# Designing an antibody Fv against a DUF1667 domain-containing protein

The target is a DUF1667 domain-containing protein from an Oscillospiraceae bacterium.

Target sequence: MNRELTCIICPKGCLLRVEGNESDLIATGNACPRGAQYAKQECTNPVRTLTTVLRVSNRCDTMVAVKTLRPIPKAAIPAAMAQLRNITVTAPVSIGDTVLDDLFGSPVVVTKGAE

Starting Fv, numbered sequentially along each chain: VH: QVQLQQSDAELVKPGASVKISCKASGYTNTNKIMHWVKQKPEQGLEWIGYIQPEFGMIKYNEKFKGKATLTADKSSSTAYMQLNSLTSEDSAVYFCKMGAFKYWGQGTTLTVSS VL: DIVMTQSQKFMSTSLGNRVSVTCKASQNILKLLAWFQQKPGQSPKTLIYSAKKRFSGVPDRFTGSGSGTDFTLTINNVQSEDLAEYFCQQGYSDPLTFGGGTKLEIK

Co-folded model of the target and the binder:
Amino acid sequence: MNRELTCIICPKGCLLRVEGNESDLIATGNACPRGAQYAKQECTNPVRTLTTVLRVSNRCDTMVAVKTLRPIPKAAIPAAMAQLRNITVTAPVSIGDTVLDDLFGSPVVVTKGAE
Amino acid sequence: QVQLQQSDAELVKPGASVKISCKASGYTNTNKIMHWVKQKPEQGLEWIGYIQPEFGMIKYNEKFKGKATLTADKSSSTAYMQLNSLTSEDSAVYFCKMGAFKYWGQGTTLTVSS
Amino acid sequence: DIVMTQSQKFMSTSLGNRVSVTCKASQNILKLLAWFQQKPGQSPKTLIYSAKKRFSGVPDRFTGSGSGTDFTLTINNVQSEDLAEYFCQQGYSDPLTFGGGTKLEIK
């Protein structure tokens, strides 16, 4: 493996290089240890925070915002979105409420509610 | 209804290793995270880590890196925790827990006799 | 790490009374808090999740409240079977952390 990527951990945006095989990766160009960890994770098991909106069944033209609390596997995003499309919530819904307790390894929580 | 069945109590010598199992039943969604928790008398509860077996995600509490190794067998819906280089400080009850906050196993008592 | 503090380690009450167990987080954890009951010699049992949602089979005399940093488990009409230790857990950030527990004694 020999790959370049931009660190997204902080605003610095370090240019990172990851070299070696999956059992022995070396990351360089990072300004902090978190950048090296990010680079190795991205090249082996990439993860993402999923954010979206859900319909509110008992309100007209109303949506709530939700996100996965923790990053989930990037490869799981299409299946995760498919599951979320079938979900509606019933108002009132508050920030921090759990919509799902496990979507590919993370709870899904409300970030913008509805009264 | 979800049930988590853990392996039986273990009595082991210092320096040995042990592998505790946790079998999940009563649900159809296999993408759940399995957490592991340690409880010592009078010292409360400590989170060890989790495994998400569908996508191979594993996270350890820093305190348990090198002590604990988490694995899973998706075909049998069973998660495992191996504890290495056992000392008397590892004597505790160990729980598996699934569904963020919801289901607890019955616990596995580990006694490391000196 | 997020520190979860249960300031009362021991509480004593009488049957039928109302008792409140508190839990304070060292930072905002939204509503990502659970309450567990552990009777002597048993595994923990989930009472409340998402700060206020009762888990299946939990009597309605158990209620949860709070958000952000301050959370409360209230037990109304305390019964003899409520003799247990109660502890909270945050699910907001790794490492997941627990409160130190509150042992409820019933006289």
């Amino acid at each position: 493996m020999n790959r370049e990527l931009t660190c997204i951990i902080c605003p610095k945006g370090c240019l990172l290089r990851v070299e070696g095989n999956e059992s022995d990766l070396i990351a360089t160009g990072n300004a902090c240890p978190r950048g090296a960890q990010y680079a190795k994770q991205e090249c082996t098991n990439p993860v993402r925070t999923l954010t979206t909106v859900l319909r509110v069944s008992n309100r007209c033209d109303t949506m709530v915002a939700v996100k996965t609390l923790r990053p989930i596997p990037k490869a799981a995003i299409p299946a995760a979105m498919a599951q979320l499309r079938n979900i509606t919530v019933t108002a009132p819904v508050s920030i921090g409420d759990t919509v799902l307790d496990d979507l590919f390894g993370s709870p899904v929580v409300v970030t913008k509610g509805a009264e | 209804q979800v049930q988590l069945q853990q392996s039986d109590a273990e009595l082991v010598k210092p320096g040995a290793s042990v592998k505790i199992s946790c079998k999940a039943s009563g649900y159809t969604n296999t993408n759940k995270i399995m957490h592991w928790v340690k409880q010592k008398p009078e010292q409360g509860l400590e989170w060890i880590g989790y495994i998400q077996p569908e996508f191979g995600m594993i996270k350890y509490n820093e305190k348990f890196k090198g002590k604990a190794t988490l694995t899973a067998d998706k075909s049998s819906s069973t998660a495992y925790m191996q504890l290495n280089s056992l000392t008397s400080e590892d004597s505790a009850v160990y729980f598996c827990k699934m569904g963020a906050f919801k289901y607890w196993g019955q616990g596995t008592t580990l006694t490391v006799s000196s | 790490d997020i520190v979860m503090t249960q300031s009362q380690k021991f509480m004593s009450t009488s049957l039928g009374n109302r008792v409140s167990v508190t839990c304070k987080a060292s930072q905002n954890i939204l509503k990502l808090l659970a309450w567990f009951q552990q009777k002597p010699g048993q595994s923990p049992k989930t009472l409340i999740y998402s700060a206020k949602k009762r888990f299946s089979g939990v009597p309605d005399r158990f209620t949860g409240s709070g958000s952000g940093t301050d959370f409360t488990l209230t037990i109304n009409n305390v019964q003899s079977e409520d003799l247990a230790e109660y502890f909270c857990q945050q699910g907001y950030s790794d490492p997941l952390t627990f409160g130190g527990g509150t042992k409820l004694e019933i006289k």

All structures and outcomes here are computed predictions, and none has been checked by experiment.

## 1. VH K32H

VH K32H leaves the ranking about where it was. The lysine in CDR-H1 only grazes target D102, and the histidine makes no lasting contact, so there seems little to lose. The starting design is retained.

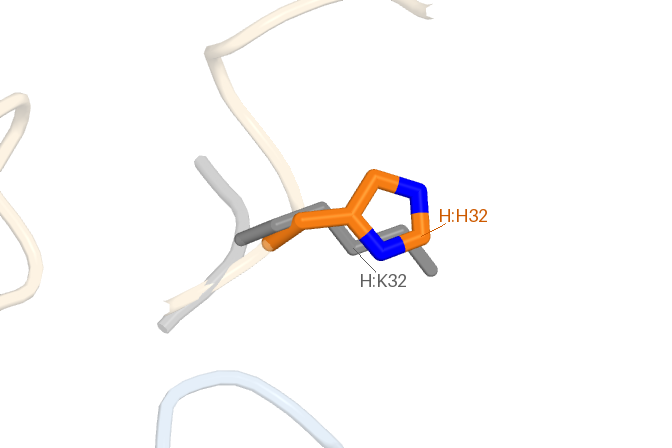
VH K32H, with the old binder overlaid on the new pose, the old side chain gray and the new one orange; target residues, blue in the close-ups, are too distant to appear here. Throughout, dashed lines are the polar contacts of just the one model drawn; the text goes by what most predictions agree on, which may be fewer bonds.

## 2. VH K102Q

VH K102Q scores level with the starting design and is not kept. The CDR-H3 lysine forms a salt bridge with target D101, whereas the glutamine has no stable contact. Losing that ion pair apparently costs little, perhaps because water competes well for both charges.

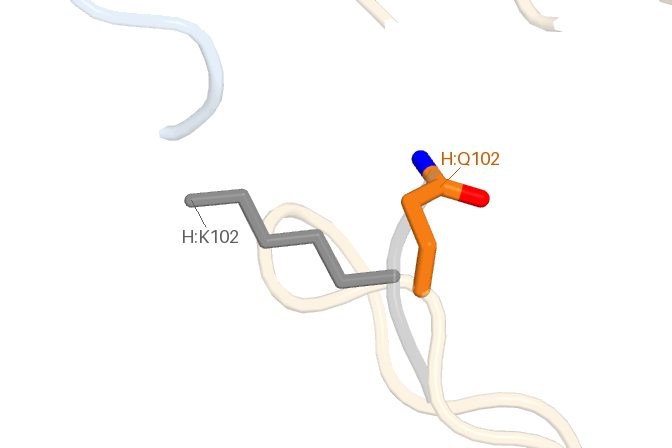
VH K102Q, with the old binder overlaid on the new pose and no target residue near enough to draw.

## 3. VL D94E

VL D94E is a predicted gain. In CDR-L3, the aspartate only just reaches target R70, while the glutamate lies against it and forms a salt bridge. The charge is unchanged, so the extra methylene probably supplies the reach the pair needs. This becomes the best design so far.

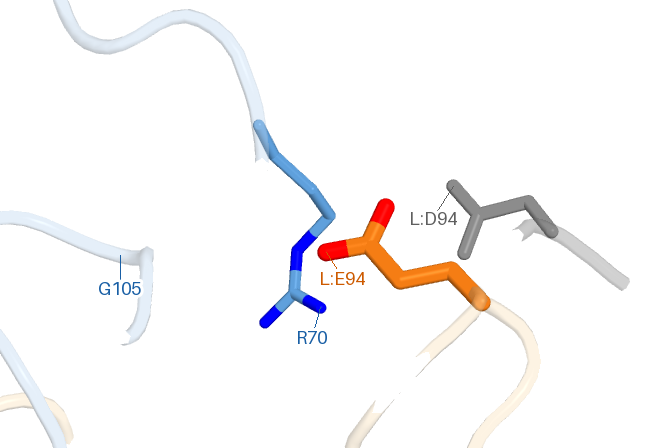
VL D94E with target R70 and G105.

## 4. VH I33Y

VH I33Y is disfavored by the calculation and is dropped. The CDR-H1 isoleucine sits against target D102, F104 and G105. Tyrosine keeps the latter two and hydrogen-bonds to the F104 backbone, but gives up D102. Even an added contact between VH M57 and target V47 does not compensate, suggesting that the ring is too bulky beside this loop.

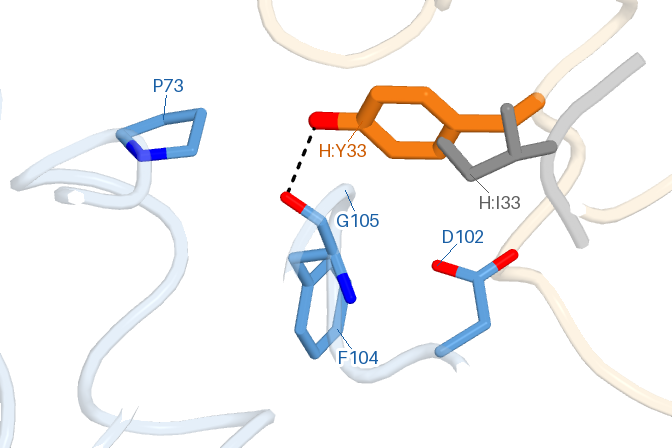
VH I33Y with target P73, D102, F104 and G105.

## 5. VH N31P/A100D and VL L32F

VH N31P/A100D with VL L32F ranks far below the best design so far and is discarded. Proline at VH 31 loses the asparagine's contact with target F104. In CDR-H3, VH D100 forms a salt bridge with target R70, where alanine merely brushed target D101 and D102. In CDR-L1, the phenylalanine keeps target L69 but trades T98 and P107 for V109. Any of these mutations could be responsible, and the new salt bridge does not rescue the set.

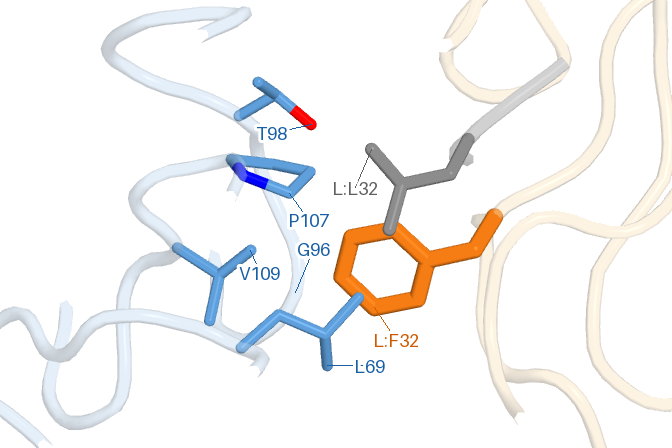
VL L32F with target L69, G96, T98, P107 and V109.

## 6. VH I33E

VH I33E makes no appreciable difference to the ranking, so isoleucine stays. Glutamate gives up the packing against target D102, F104 and G105 and brings a like charge close to D102, but it hydrogen-bonds to the G105 backbone. These effects may offset one another. The position evidently tolerates a flexible polar side chain better than a tyrosine.

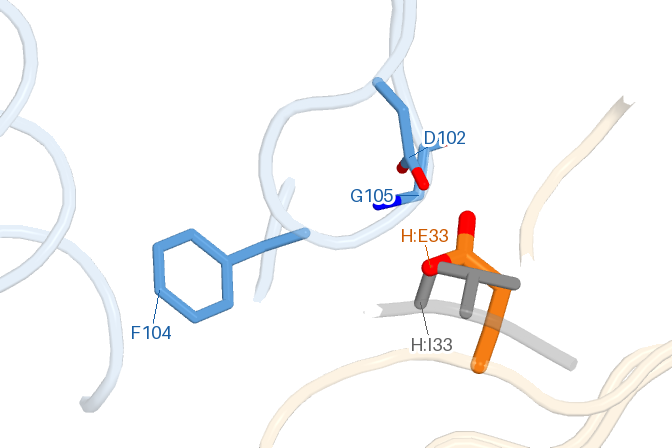
VH I33E with target D102, F104 and G105.

## 7. VH T30L/P53I and VL K52S

VH T30L/P53I with VL K52S yields a better predicted binder. Leucine at VH 30 reaches target F104, which threonine did not, and neighboring VH N31 gains a hydrogen bond to the F104 backbone. VH 53 and VL 52, in the second CDR of each chain, have no persistent target contact before or after. VL K53 loses its hydrogen bond to the target T98 backbone. Closer engagement of F104 is a plausible explanation, though no mutation is tested alone. All three are carried forward.

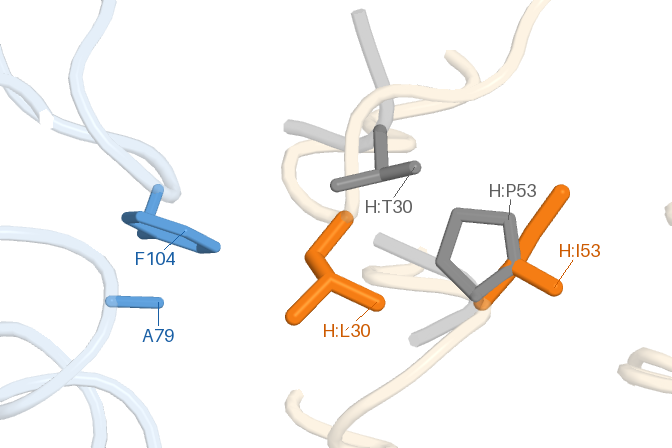
VH T30L/P53I with target A79 and F104.

## 8. VH N29R and VL L32N

VH N29R with VL L32N brings a large predicted loss and is rejected. The CDR-H1 arginine loses the asparagine's glancing contact with target Q83. VL L32 rests against target T98, D101 and P107; its replacement keeps P107 and hydrogen-bonds to T98 but leaves D101. VH L30 also comes away from target F104. A hydrogen bond may be a poor substitute for leucine's nonpolar surface, although the VH mutation could contribute too.

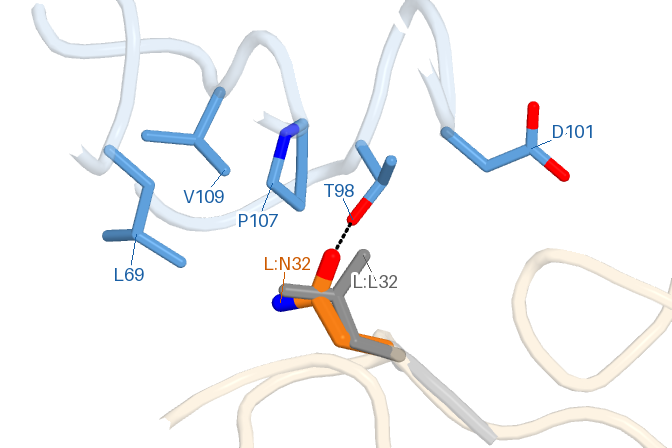
VL L32N with target L69, T98, D101, P107 and V109.

## 9. VH N31V and VL Y92D/E94H

The calculation strongly disfavors VH N31V with VL Y92D/E94H, and the set is not kept. Beforehand, VH N31 touches target F104 and hydrogen-bonds to its backbone and to D102. VL Y92 lies against target L69 and bonds through its backbone to R70, which also pairs with VL E94. The mutant cannot be placed reliably on the target, so its contacts are unknown. Removing an amide, an aromatic ring and a salt-bridging carboxylate together probably weakens the hold of both chains.

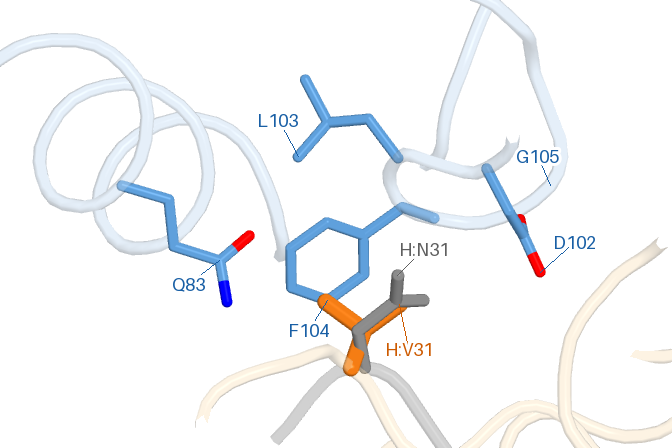
VH N31V with target Q83, D102, L103, F104 and G105.

## 10. VH Y50I/F55L/A100L

VH Y50I/F55L/A100L scores below the best design so far, which stands. In CDR-H2, isoleucine loses the tyrosine's light touch on target G105. Leucine at VH 55 meets the same target residues as phenylalanine (P73, F104 and the helical A75 and A76), though it may cover them less fully. At VH 100, a backbone hydrogen bond to target D102 gives way to contact with P107. The loss cannot be assigned to any one mutation.

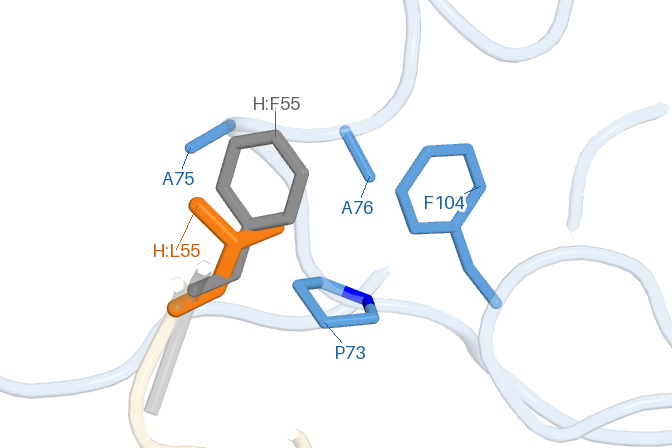
VH F55L with target P73, A75, A76 and F104.

## 11. VH I33L and VL G91P

VH I33L with VL G91P ranks much lower and is set aside. Leucine keeps target G105 but loses F104, while the CDR-L3 proline preserves the glycine's backbone hydrogen bond to target R70. VH L30 loses its contact with target F104, VH N31 its bond to that residue's backbone, and VH K102 its salt bridge to target D101, which VH F101 now touches. Such scattered changes suggest a shifted fit, arising from leucine's different branching, proline's rigidity or both.

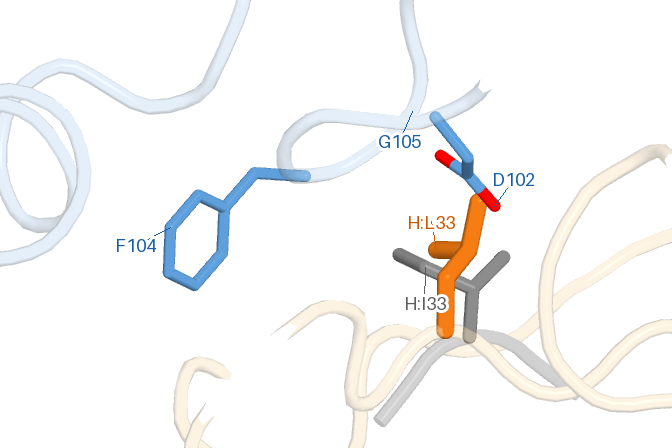
VH I33L with target D102, F104 and G105.

## 12. VH I33V/Q52L

VH I33V/Q52L is favored by the calculation. Valine keeps target F104 and G105 and adds D102. In CDR-H2, glutamine only skims target F104, whereas leucine settles against both F104 and P73, a natural match for those nonpolar rings. VH N31 also gains contact with target L103. The smaller valine may let the target loop sit closer while leucine fills the space alongside, but their contributions are not separated. The pair enters the best design so far.

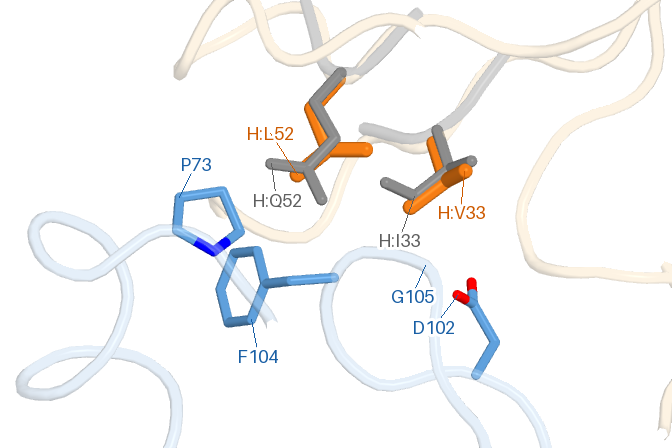
VH I33V/Q52L with target P73, D102, F104 and G105.

## 13. VH N31F/A100K/F101Y

VH N31F/A100K/F101Y is a far poorer predicted binder and goes no further. Phenylalanine at VH 31 touches target A79 and F104, but loses L103 and the hydrogen bonds to the D102 and F104 backbone. Lysine at VH 100 hydrogen-bonds to target Q83, and the alanine's backbone bond to target D102 disappears. VH 101 has no consistent contact either way, and VH V33 leaves target G105. The likely cost is the hydrogen bonding along the target loop.

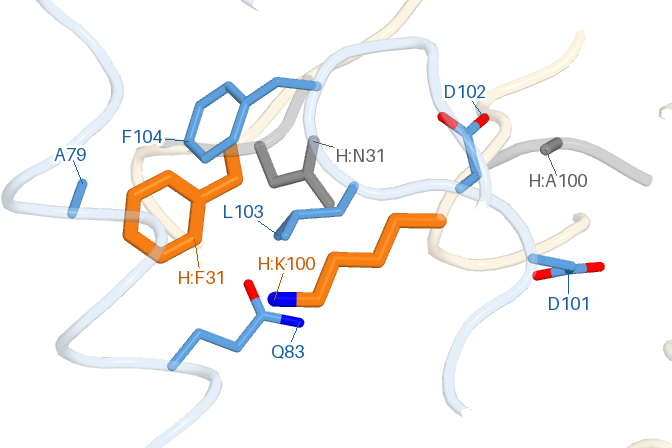
VH N31F/A100K with target A79, Q83, D101, D102, L103 and F104.

## 14. VH V33L and VL Y92R

VH V33L with VL Y92R is a predicted loss, so neither is adopted. As in trial 11, leucine at VH 33 touches only target G105, here giving up D102 and F104. Arginine retains the backbone bond to target R70 but loses the tyrosine's contact with L69. Contacts also lapse between VH N31 and target L103, VH Y50 and target G105, and VL L30 and target G96. Leucine again appears to fit poorly, though the missing aromatic ring may matter as much.

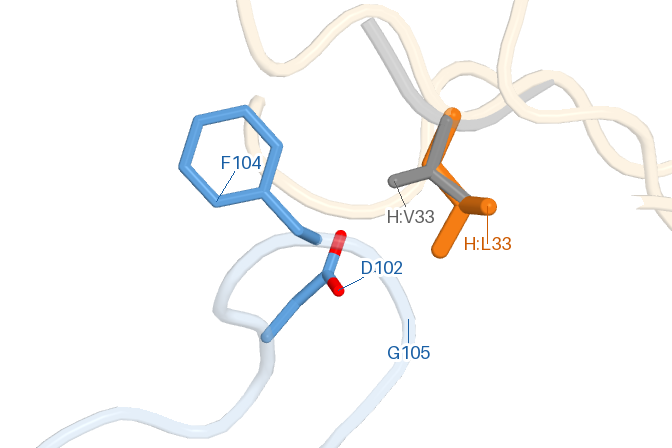
VH V33L with target D102, F104 and G105.

## 15. VH N29L and VL L32S

VH N29L with VL L32S scores far below the best design so far and is not retained. Leucine at VH 29 loses the marginal contact with target Q83. Serine only brushes target L69, T98 and P107, where VL L32 sat firmly against the latter two. VH N31 also loses target L103 and its bonds to the D102 and F104 backbone. As in trial 8, either lost packing at VL 32 or a disturbed CDR-H1 could explain the result.

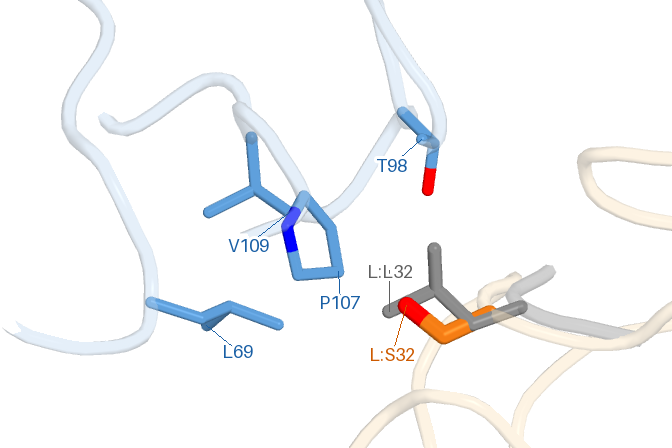
VL L32S with target L69, T98, P107 and V109.

## What the predictions favor

The best design overall comes from trial 12 and carries VH T30L/I33V/Q52L/P53I and VL K52S/D94E. It ranks far above the start, with a confidently modelled interface.

Final design: VH: QVQLQQSDAELVKPGASVKISCKASGYTNLNKVMHWVKQKPEQGLEWIGYILIEFGMIKYNEKFKGKATLTADKSSSTAYMQLNSLTSEDSAVYFCKMGAFKYWGQGTTLTVSS VL: DIVMTQSQKFMSTSLGNRVSVTCKASQNILKLLAWFQQKPGQSPKTLIYSASKRFSGVPDRFTGSGSGTDFTLTINNVQSEDLAEYFCQQGYSEPLTFGGGTKLEIK

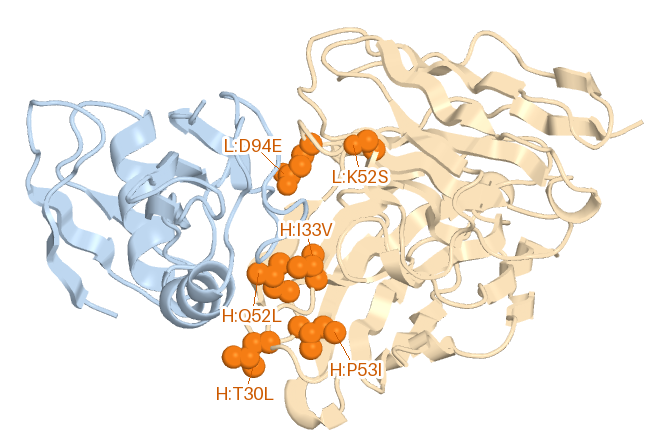
The final complex, with the target pale blue, the binder pale orange and side chains that differ from the start as orange spheres.

On the VH side, the predictions favor a close fit around the target's D102–G105 loop. The amide of VH N31 hydrogen-bonds to its backbone, a compact VH V33 sits against it, and VH Y50 and A100 add hydrogen bonds. Nonpolar VH L52, F55 and M57 cover the patch formed by target P73, A75, A76 and F104.

On the VL side, they favor glutamate at VL 94 to reach target R70, which also bonds to the backbone of VL G91 and Y92. The VL Y92 ring covers target L69, and VL L32 meets target T98 and P107. VL K31 pairs with target D97, though that bridge is never tested. The one from VH K102 to target D101 appears dispensable in the starting design.

The clearest mutation to avoid is tyrosine at VH 33. Leucine there is also suspect, as is replacing VH N29, N31 or A100, or VL L32 or Y92, although those mutations appear only in combinations. Overall, the models favor snug packing and intact backbone hydrogen bonds over added bulk.